# Building a Minibinder Against THO Complex 6

Target, THO complex 6 from Euteleostomi (possibly one domain of it): MLMYTLTHTHPHTRTQTNSLALGGGDNNIHVLDLEHGVFKAVLHGHTDYVHCLCMREREAELLSGGEDGVVRMWDSRTGGCVHCLEVHKYEVCARPQHGKWISCLTTDSDWMVCGGGPALSLWHLRSLSPTSVFPLSGCQRHAAFHQDTVSLRLAAGDTPLAPTLTL

Starting minibinder, 76 residues: GRRYTRDEVVEMFREEARRNGIPDHPEAAPSLAAVAFDLLPPDDPDAELSEEQVRVLLRLFRGKDPRAPRLQAVRI

Predicted starting complex, target first:
Amino acid sequence: MLMYTLTHTHPHTRTQTNSLALGGGDNNIHVLDLEHGVFKAVLHGHTDYVHCLCMREREAELLSGGEDGVVRMWDSRTGGCVHCLEVHKYEVCARPQHGKWISCLTTDSDWMVCGGGPALSLWHLRSLSPTSVFPLSGCQRHAAFHQDTVSLRLAAGDTPLAPTLTL
Amino acid sequence: GRRYTRDEVVEMFREEARRNGIPDHPEAAPSLAAVAFDLLPPDDPDAELSEEQVRVLLRLFRGKDPRAPRLQAVRI
Repeated sequence: MLMYTLTHTHPHTRTQTNSLALGGGDNNIHVLDLEHGVFKAVLHGHTDYVHCLCMREREAELLSGGEDGVVRMWDSRTGGCVHCLEVHKYEVCARPQHGKWISCLTTDSDWMVCGGGPALSLWHLRSLSPTSVFPLSGCQRHAAFHQDTVSLRLAAGDTPLAPTLTL
Repeated sequence: GRRYTRDEVVEMFREEARRNGIPDHPEAAPSLAAVAFDLLPPDDPDAELSEEQVRVLLRLFRGKDPRAPRLQAVRI
């Protein structure tokens, strides 16, 4: 059976903007001007499918992750890539049997949680370093911050997990 | 430029899947078209898409996995 899903990430704490970032199978992030219905920018950098997008609201930065195992941080005003985190190359995160895809990515502007093929890990965004790694089995498909906790969703066939982590 | 109806976009997604050797599930192309029309302005299911919008959507929905790829969208 073909599974089809749409993930639409809304900013939880600010008004909607006039632009929409779209990521998928051409390895690029396309920025659509919602007022005029035209594409106004293309963010190049990823070398494979983009699976995750979220906003670092306080810094006005877009975060992206995907099959190349890289999390990229982009200035949403200029479209420039400001940081590149090769999560799959961090030995504490790497899990060769699960691959390098980033399939789960979320932030509260100070912290980032990411995972998928690599182990679920917590990153301090000011230092750009991993501070915790959670040795959960399986590949996480969704995460979201709720104040000081992170809710998780399981990929099909993964071991059941608790619905939240206290950070 | 040329504009595309929902039915034309469905057929374009089917043809793209066929061209890339991806199995055509009966619900896949209609579901992707519905998503595309809901995400892109105008937010009207009877609206037509521009050629530019269709071109970007085809690139974004092209998948390596026979399961339909997830389109990722976030307001910035």

## The site

The target offers strand residues such as L20, L22, H30, L32, F39 and L53, with loops carrying D26 and Y49 beside them. The starting binder met this surface with two main elements. Its C-terminal strand, residues 72 to 76, paired with target strand residues through backbone hydrogen bonds. Its helix 3 set V56 against H30 and F39, and L60 against L22, G23, G24 and H30. Helix 2 added contacts to the target's N-terminal stretch, including L6. Structures and binding effects alike come from computer prediction, so they are reasonable guesses, not laboratory measurements.

## Helix 3 beside D26

The first variant carried one replacement in helix 3, R59K. It is predicted to be advantageous, and it became the best design so far. R59 had formed a salt bridge with the target's D26. K59 instead packed against D26 and shared a backbone-to-backbone hydrogen bond with it. Lysine keeps the positive charge, which plausibly still suits an acidic neighbor.

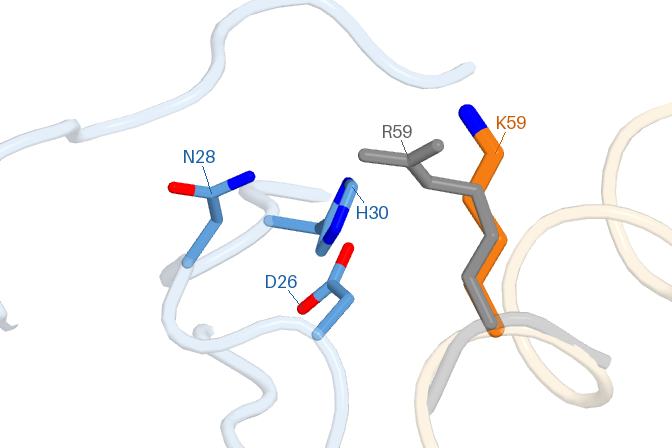
Close-up of R59K, with the old side chain in gray, the new one in orange and the target's D26, N28 and H30 in blue. Only one of the repeated predictions is pictured each time, with dashes for its possible hydrogen bonds; the description keeps to bonds found in a majority of the models.

## Helix 2 and the C-terminal strand

The next variant combined V10A in helix 1, L39A in helix 2 and A68H in the loop before the strand. Together they are predicted to be severely damaging, and the best design so far was kept. Neither V10 nor A68 had a steady contact with the target, whereas L39 packed on the target's L6 and L20. The model could no longer place the variant reliably. Trimming leucine to alanine removes greasy surface, a plausible contributor, but the three replacements were not separated.

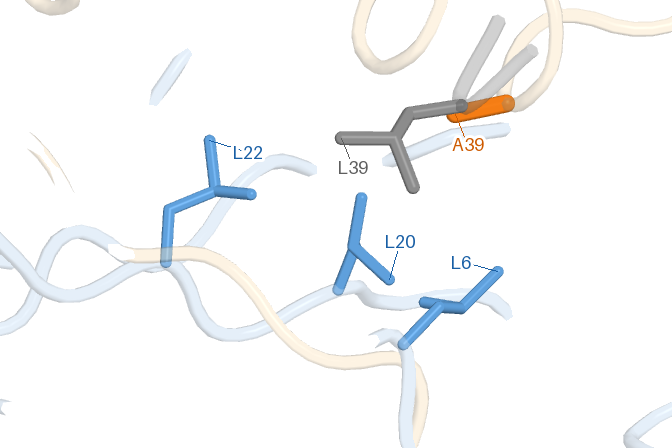
L39A, laid onto the earlier design's pose, near the target's L6, L20 and L22.

Three replacements then fell in and beside the C-terminal strand: A73I, V74W and I76H. Predicted affinity decreases sharply, so none was carried forward. Beforehand, A73 packed on the target's L20 and V74 on T7 and L53, while I76 packed on S19, V31, M55 and S76. All three also shared backbone hydrogen bonds with the target. Afterward the binding position was uncertain. Two bulkier side chains and a more polar one may have fitted this closely paired edge poorly, though which mattered most is unknown.

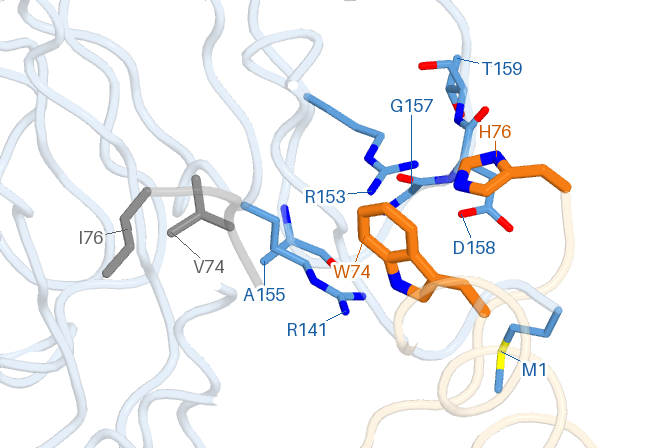
V74W and I76H, laid onto the earlier design's pose, with target residues including M1, R141, R153 and D158.

## Helix 3 and the Y49 loop

The following variant paired L60Y in helix 3 with P69W in the loop before the strand. It is predicted to weaken binding greatly, and the best design so far stood. L60 had packed on the target's L22, G23, G24 and H30 and shared a backbone hydrogen bond with G25; P69 made only slight contact with M3 and Y49. No dependable placement emerged for the variant. Tyrosine is larger than leucine and carries a polar hydroxyl, so it may not suit the space L60 filled, but P69W could also be to blame.

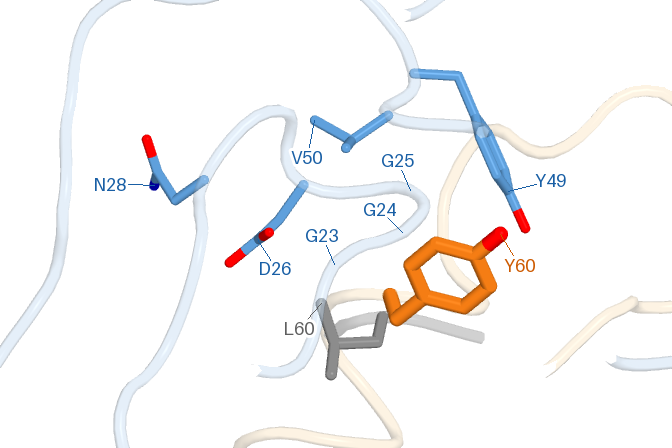
L60Y, laid onto the earlier design's pose, near target residues including G23, G24, G25 and D26.

## The strand edge and the L32 contact

Next came V35D in helix 2 together with Q72A at the start of the strand. The pair is predicted to be advantageous, and both were carried forward. V35 had packed on the target's Y4, a contact D35 did not keep. Q72 had used its side chain to hydrogen-bond to the backbone of H51; A72 lost that bond but kept the backbone pairing with G23 and the packing on H51, C52 and L53. Since the contacts mostly shrank, they do not explain the gain.

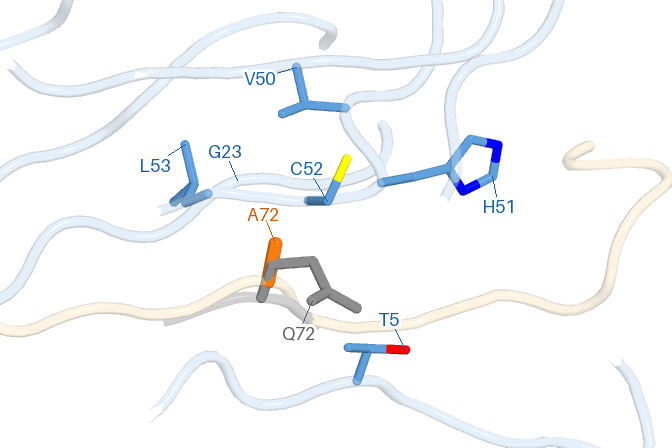
Q72A beside target residues including G23, H51, C52 and L53.

I22Q, L40I and A68H, all in loops, made up the next variant. It is predicted to strengthen binding, and it became the best design so far. I40 packed on the target's L32 just as L40 had, Q22 stayed clear of the target as I22 had, and H68 lost A68's faint touch on L2 and M3. Elsewhere, the binder's R75 gained packing on the target's L20. These small shifts leave the improvement largely unexplained. A68H had appeared earlier in a failing group, so it is evidently not ruinous in every setting.

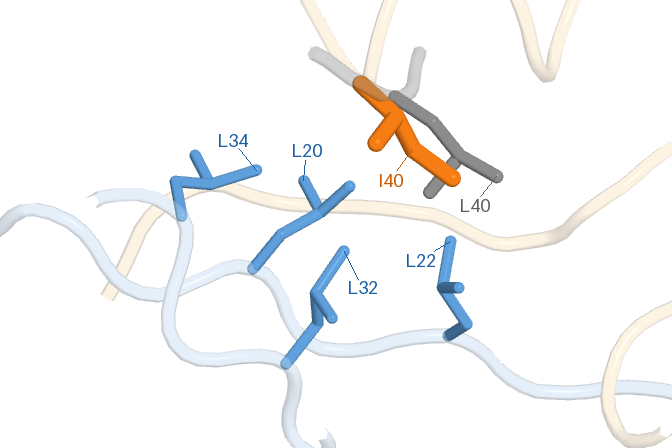
L40I near the target's L20, L22, L32 and L34.

## Helix 3, from D26 to F39

The next variant returned to helix 3 with K59E alone. It is predicted to be highly damaging, and K59 was retained. K59 had packed on the target's D26; E59 placed a second negative charge near it, and A72 lost its packing on H51. Repulsion between like charges is a plausible part of the loss.

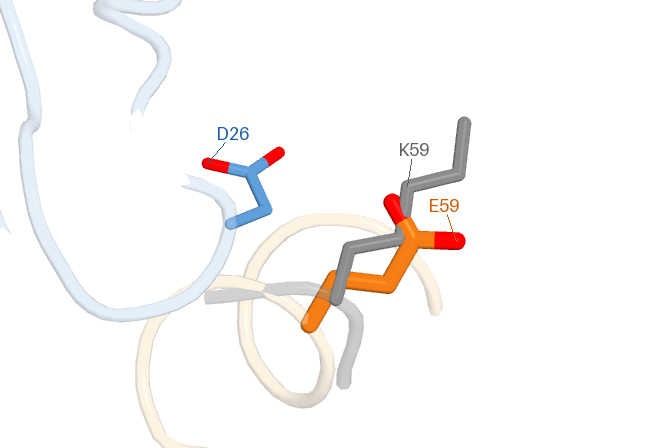
K59E facing the target's D26.

F37I in helix 2, Q53M in helix 3 and R62F in the following loop were then tried together. Predicted affinity falls steeply, and the best design so far was unchanged. Residue 37 did not touch the target in either form, and R62's slight contact with G25 and D26 disappeared. Q53 had used its side chain to hydrogen-bond to the backbone of G37; M53 packed on the target's L32 and F39 instead. The binder also shifted on the surface. Methionine cannot replace glutamine's polar side-chain bond, which may have contributed, though the group hides each replacement's share.

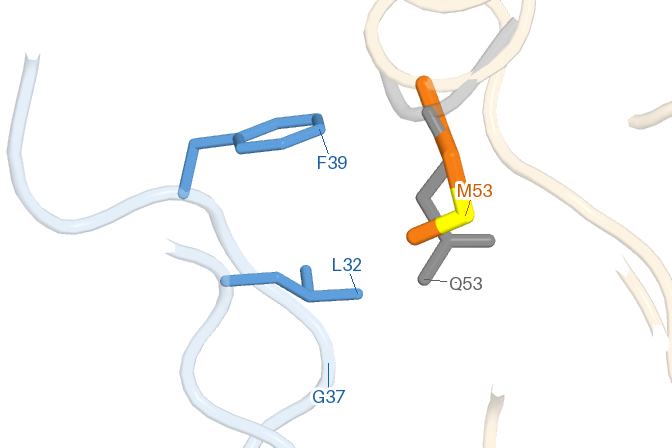
Q53M near the target's L32, G37 and F39.

## The strand and its flanking loop

L57F in helix 3 was next combined with A72G and I76M at the strand. The group is predicted to be tolerated, with little change in binding, and was not carried forward. F57 packed on the target's L22, which L57 had only grazed. G72 kept the backbone pairing with G23 but lost A72's side-chain packing. M76 still packed on S19, V31 and M55 and kept its backbone bond to S19. Methionine, like isoleucine, is nonpolar, which plausibly helped preserve that end.

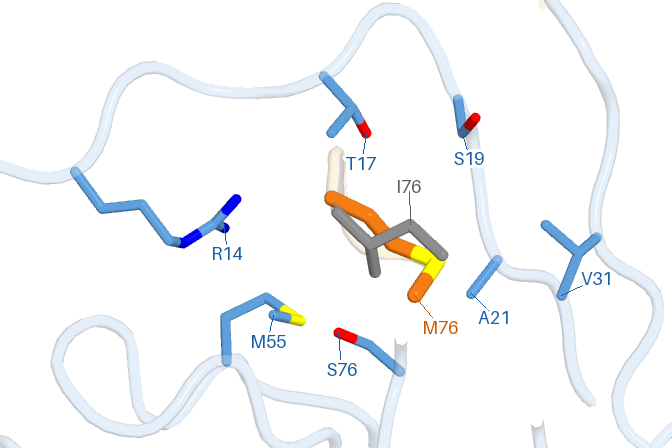
I76M among target residues including T17, S19, V31 and M55.

The next variant joined E52V in helix 3, R70K in the loop and A72S in the strand. It is predicted to weaken binding severely, so all three were dropped. V52 still packed on the target's F39, and K70 grazed Y49 much as R70 had. S72 kept the backbone pairing with G23 and added a side-chain hydrogen bond to the backbone of H51, but packed only on L53. Those contacts do not account for so large a loss.

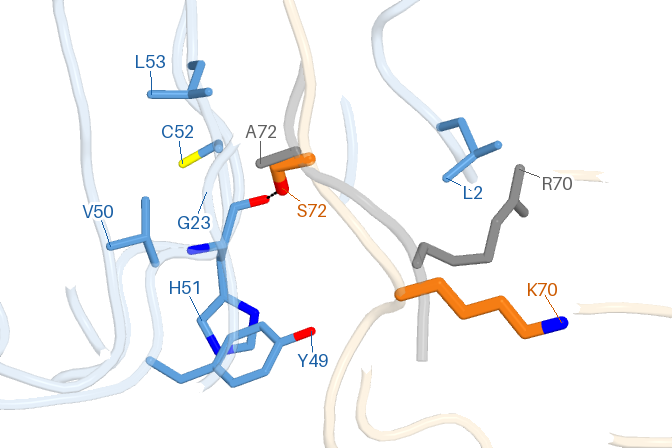
A72S and R70K, with target residues including G23, Y49, H51 and L53.

R62M and P69V, in the loops on either side of the Y49 contact, were then tested together. Binding is predicted to stay about level, and the best design so far was kept. R62 lost its faint touch on G25 and D26, while V69 gained an equally faint one on Y49. Such marginal contacts fit the small effect.

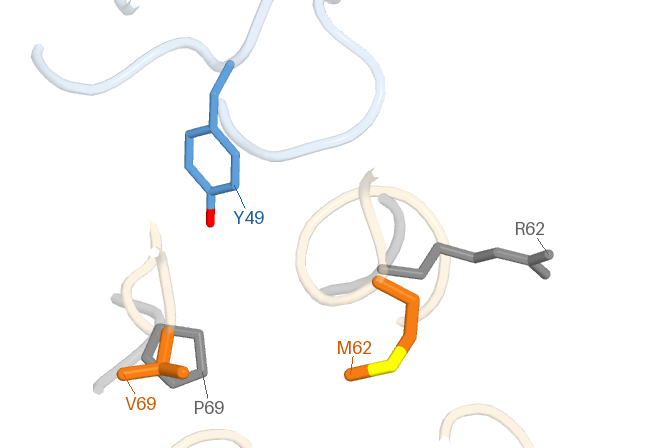
R62M and P69V near the target's Y49.

## Helix 2 and D26 together

The next variant combined L32F in helix 2, D43G in a loop and K59E in helix 3. It is predicted to be advantageous, and all three were carried forward. F32 brushed the target's Y49, which the binder's L32 had not reached; residue 43 stayed clear of the target. E59 still faced a like charge in D26, yet it packed on D26 and shared a backbone hydrogen bond with it. R70's backbone also bonded to Y49. Because K59E alone had been predicted as damaging, its new neighbors or this altered backbone arrangement may have offset the repulsion.

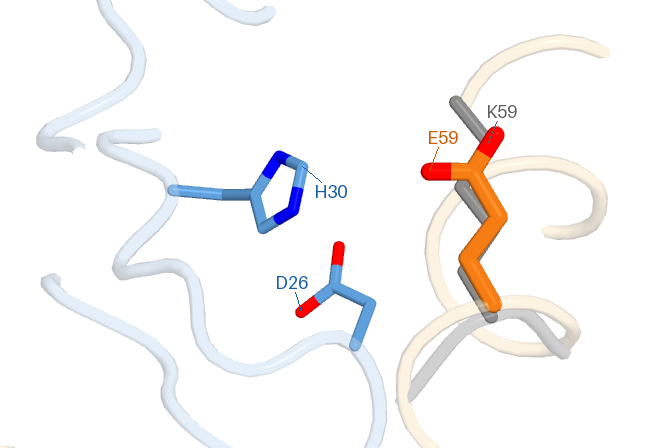
K59E near the target's D26 and H30.

## The nonpolar core and its rim

F32L, L60F and V74H formed the following variant. They are predicted to be severely damaging as a group, and the best design so far remained. F32 had only brushed the target's Y49. L60 packed on L22, G23, G24 and H30, and V74 on L53, C54 and M55 while pairing through its backbone with A21. The variant's placement became unreliable. Histidine is more polar than valine, which may suit this greasy strand poorly, but L60F and F32L remain possible causes.

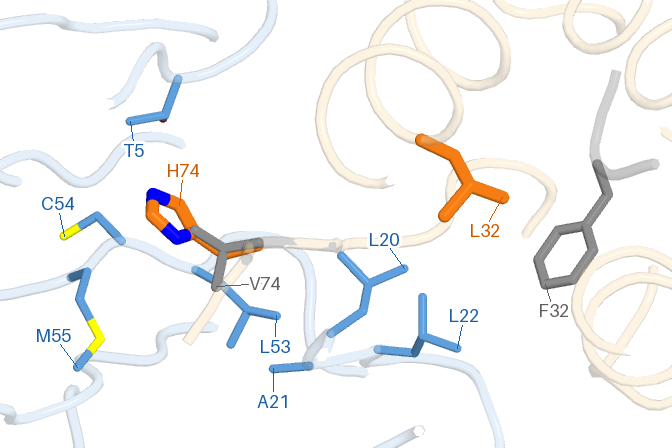
V74H and F32L, with target residues including A21, L53, C54 and M55.

Another variant carried S50A near the start of helix 3, V56E within it and K64N just beyond. Predicted affinity decreases greatly, and none was kept. S50 and K64 had no steady contact with the target, while V56 packed on H30 and F39. The model again lost a trustworthy position. Putting a charged glutamate where valine met aromatic side chains is a plausible cause, though not an isolated one.

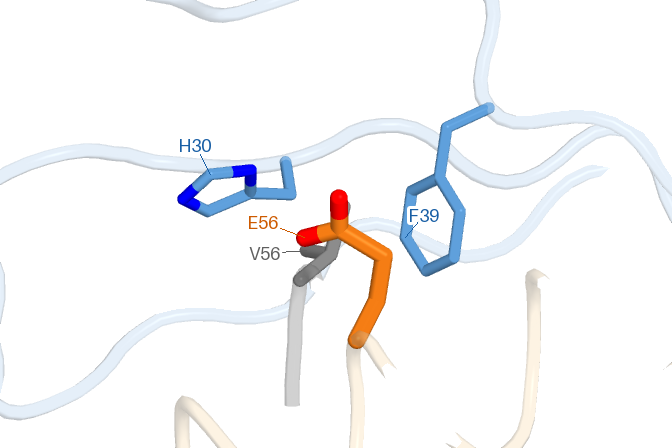
V56E near the target's H30 and F39.

H25L in helix 2 and P69V in the loop before the strand came next. The pair is predicted to strengthen binding, and it became the best design so far. Residue 25 had no steady contact before or after, while V69 packed on the target's Y49, which P69 had not. Added nonpolar contact with an aromatic ring may help, although H25L could share the credit.

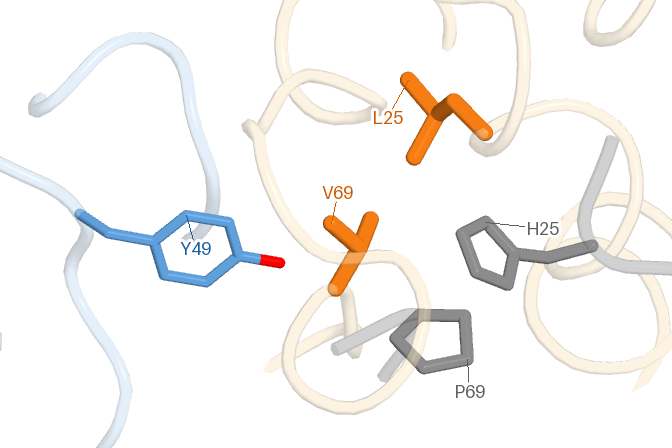
P69V and H25L, with the target's Y49.

## The complete interface

This last variant is the best overall, and it is predicted to bind far more strongly than the starting design.

Best design: GRRYTRDEVVEMFREEARRNGQPDLPEAAPSFAADAFDLIPPGDPDAELSEEQVRVLLELFRGKDPRHVRLAAVRI

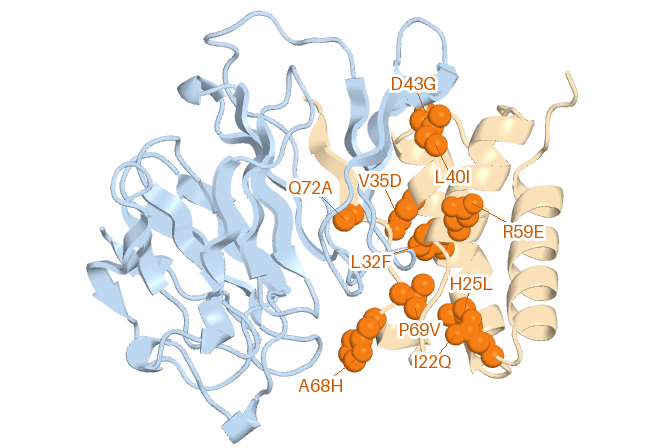
The whole complex, with the target in pale blue, the binder in pale orange and side chains that differ from the start as orange spheres.

## What this target wants from a binder

The predictions favor a nonpolar helix 3 face joined to a closely paired C-terminal strand. At position 60, leucine fills the space over G23, G24 and H30; both aromatic replacements, Y and F, came in groups that failed. At 56, valine suits H30 and F39, and glutamate is best avoided. Q53 is worth keeping for its bond to G37's backbone, though M53 was never tested alone.

In the strand, position 72 favors alanine; glycine was tolerated in a group, and serine appeared in a damaging one. Valine is the safest choice at 74, where W and H both belonged to failing groups. Position 76 wants a nonpolar side chain: isoleucine was kept and methionine tolerated, while histidine came in a failing group.

At the rim, valine at 69 can meet Y49, but tryptophan there accompanied a large loss. Position 59 depends on its surroundings. Lysine beside D26 was favorable, and glutamate alone was damaging, yet glutamate was accepted alongside F32 and G43. An acidic residue there should therefore be tried only with its partners.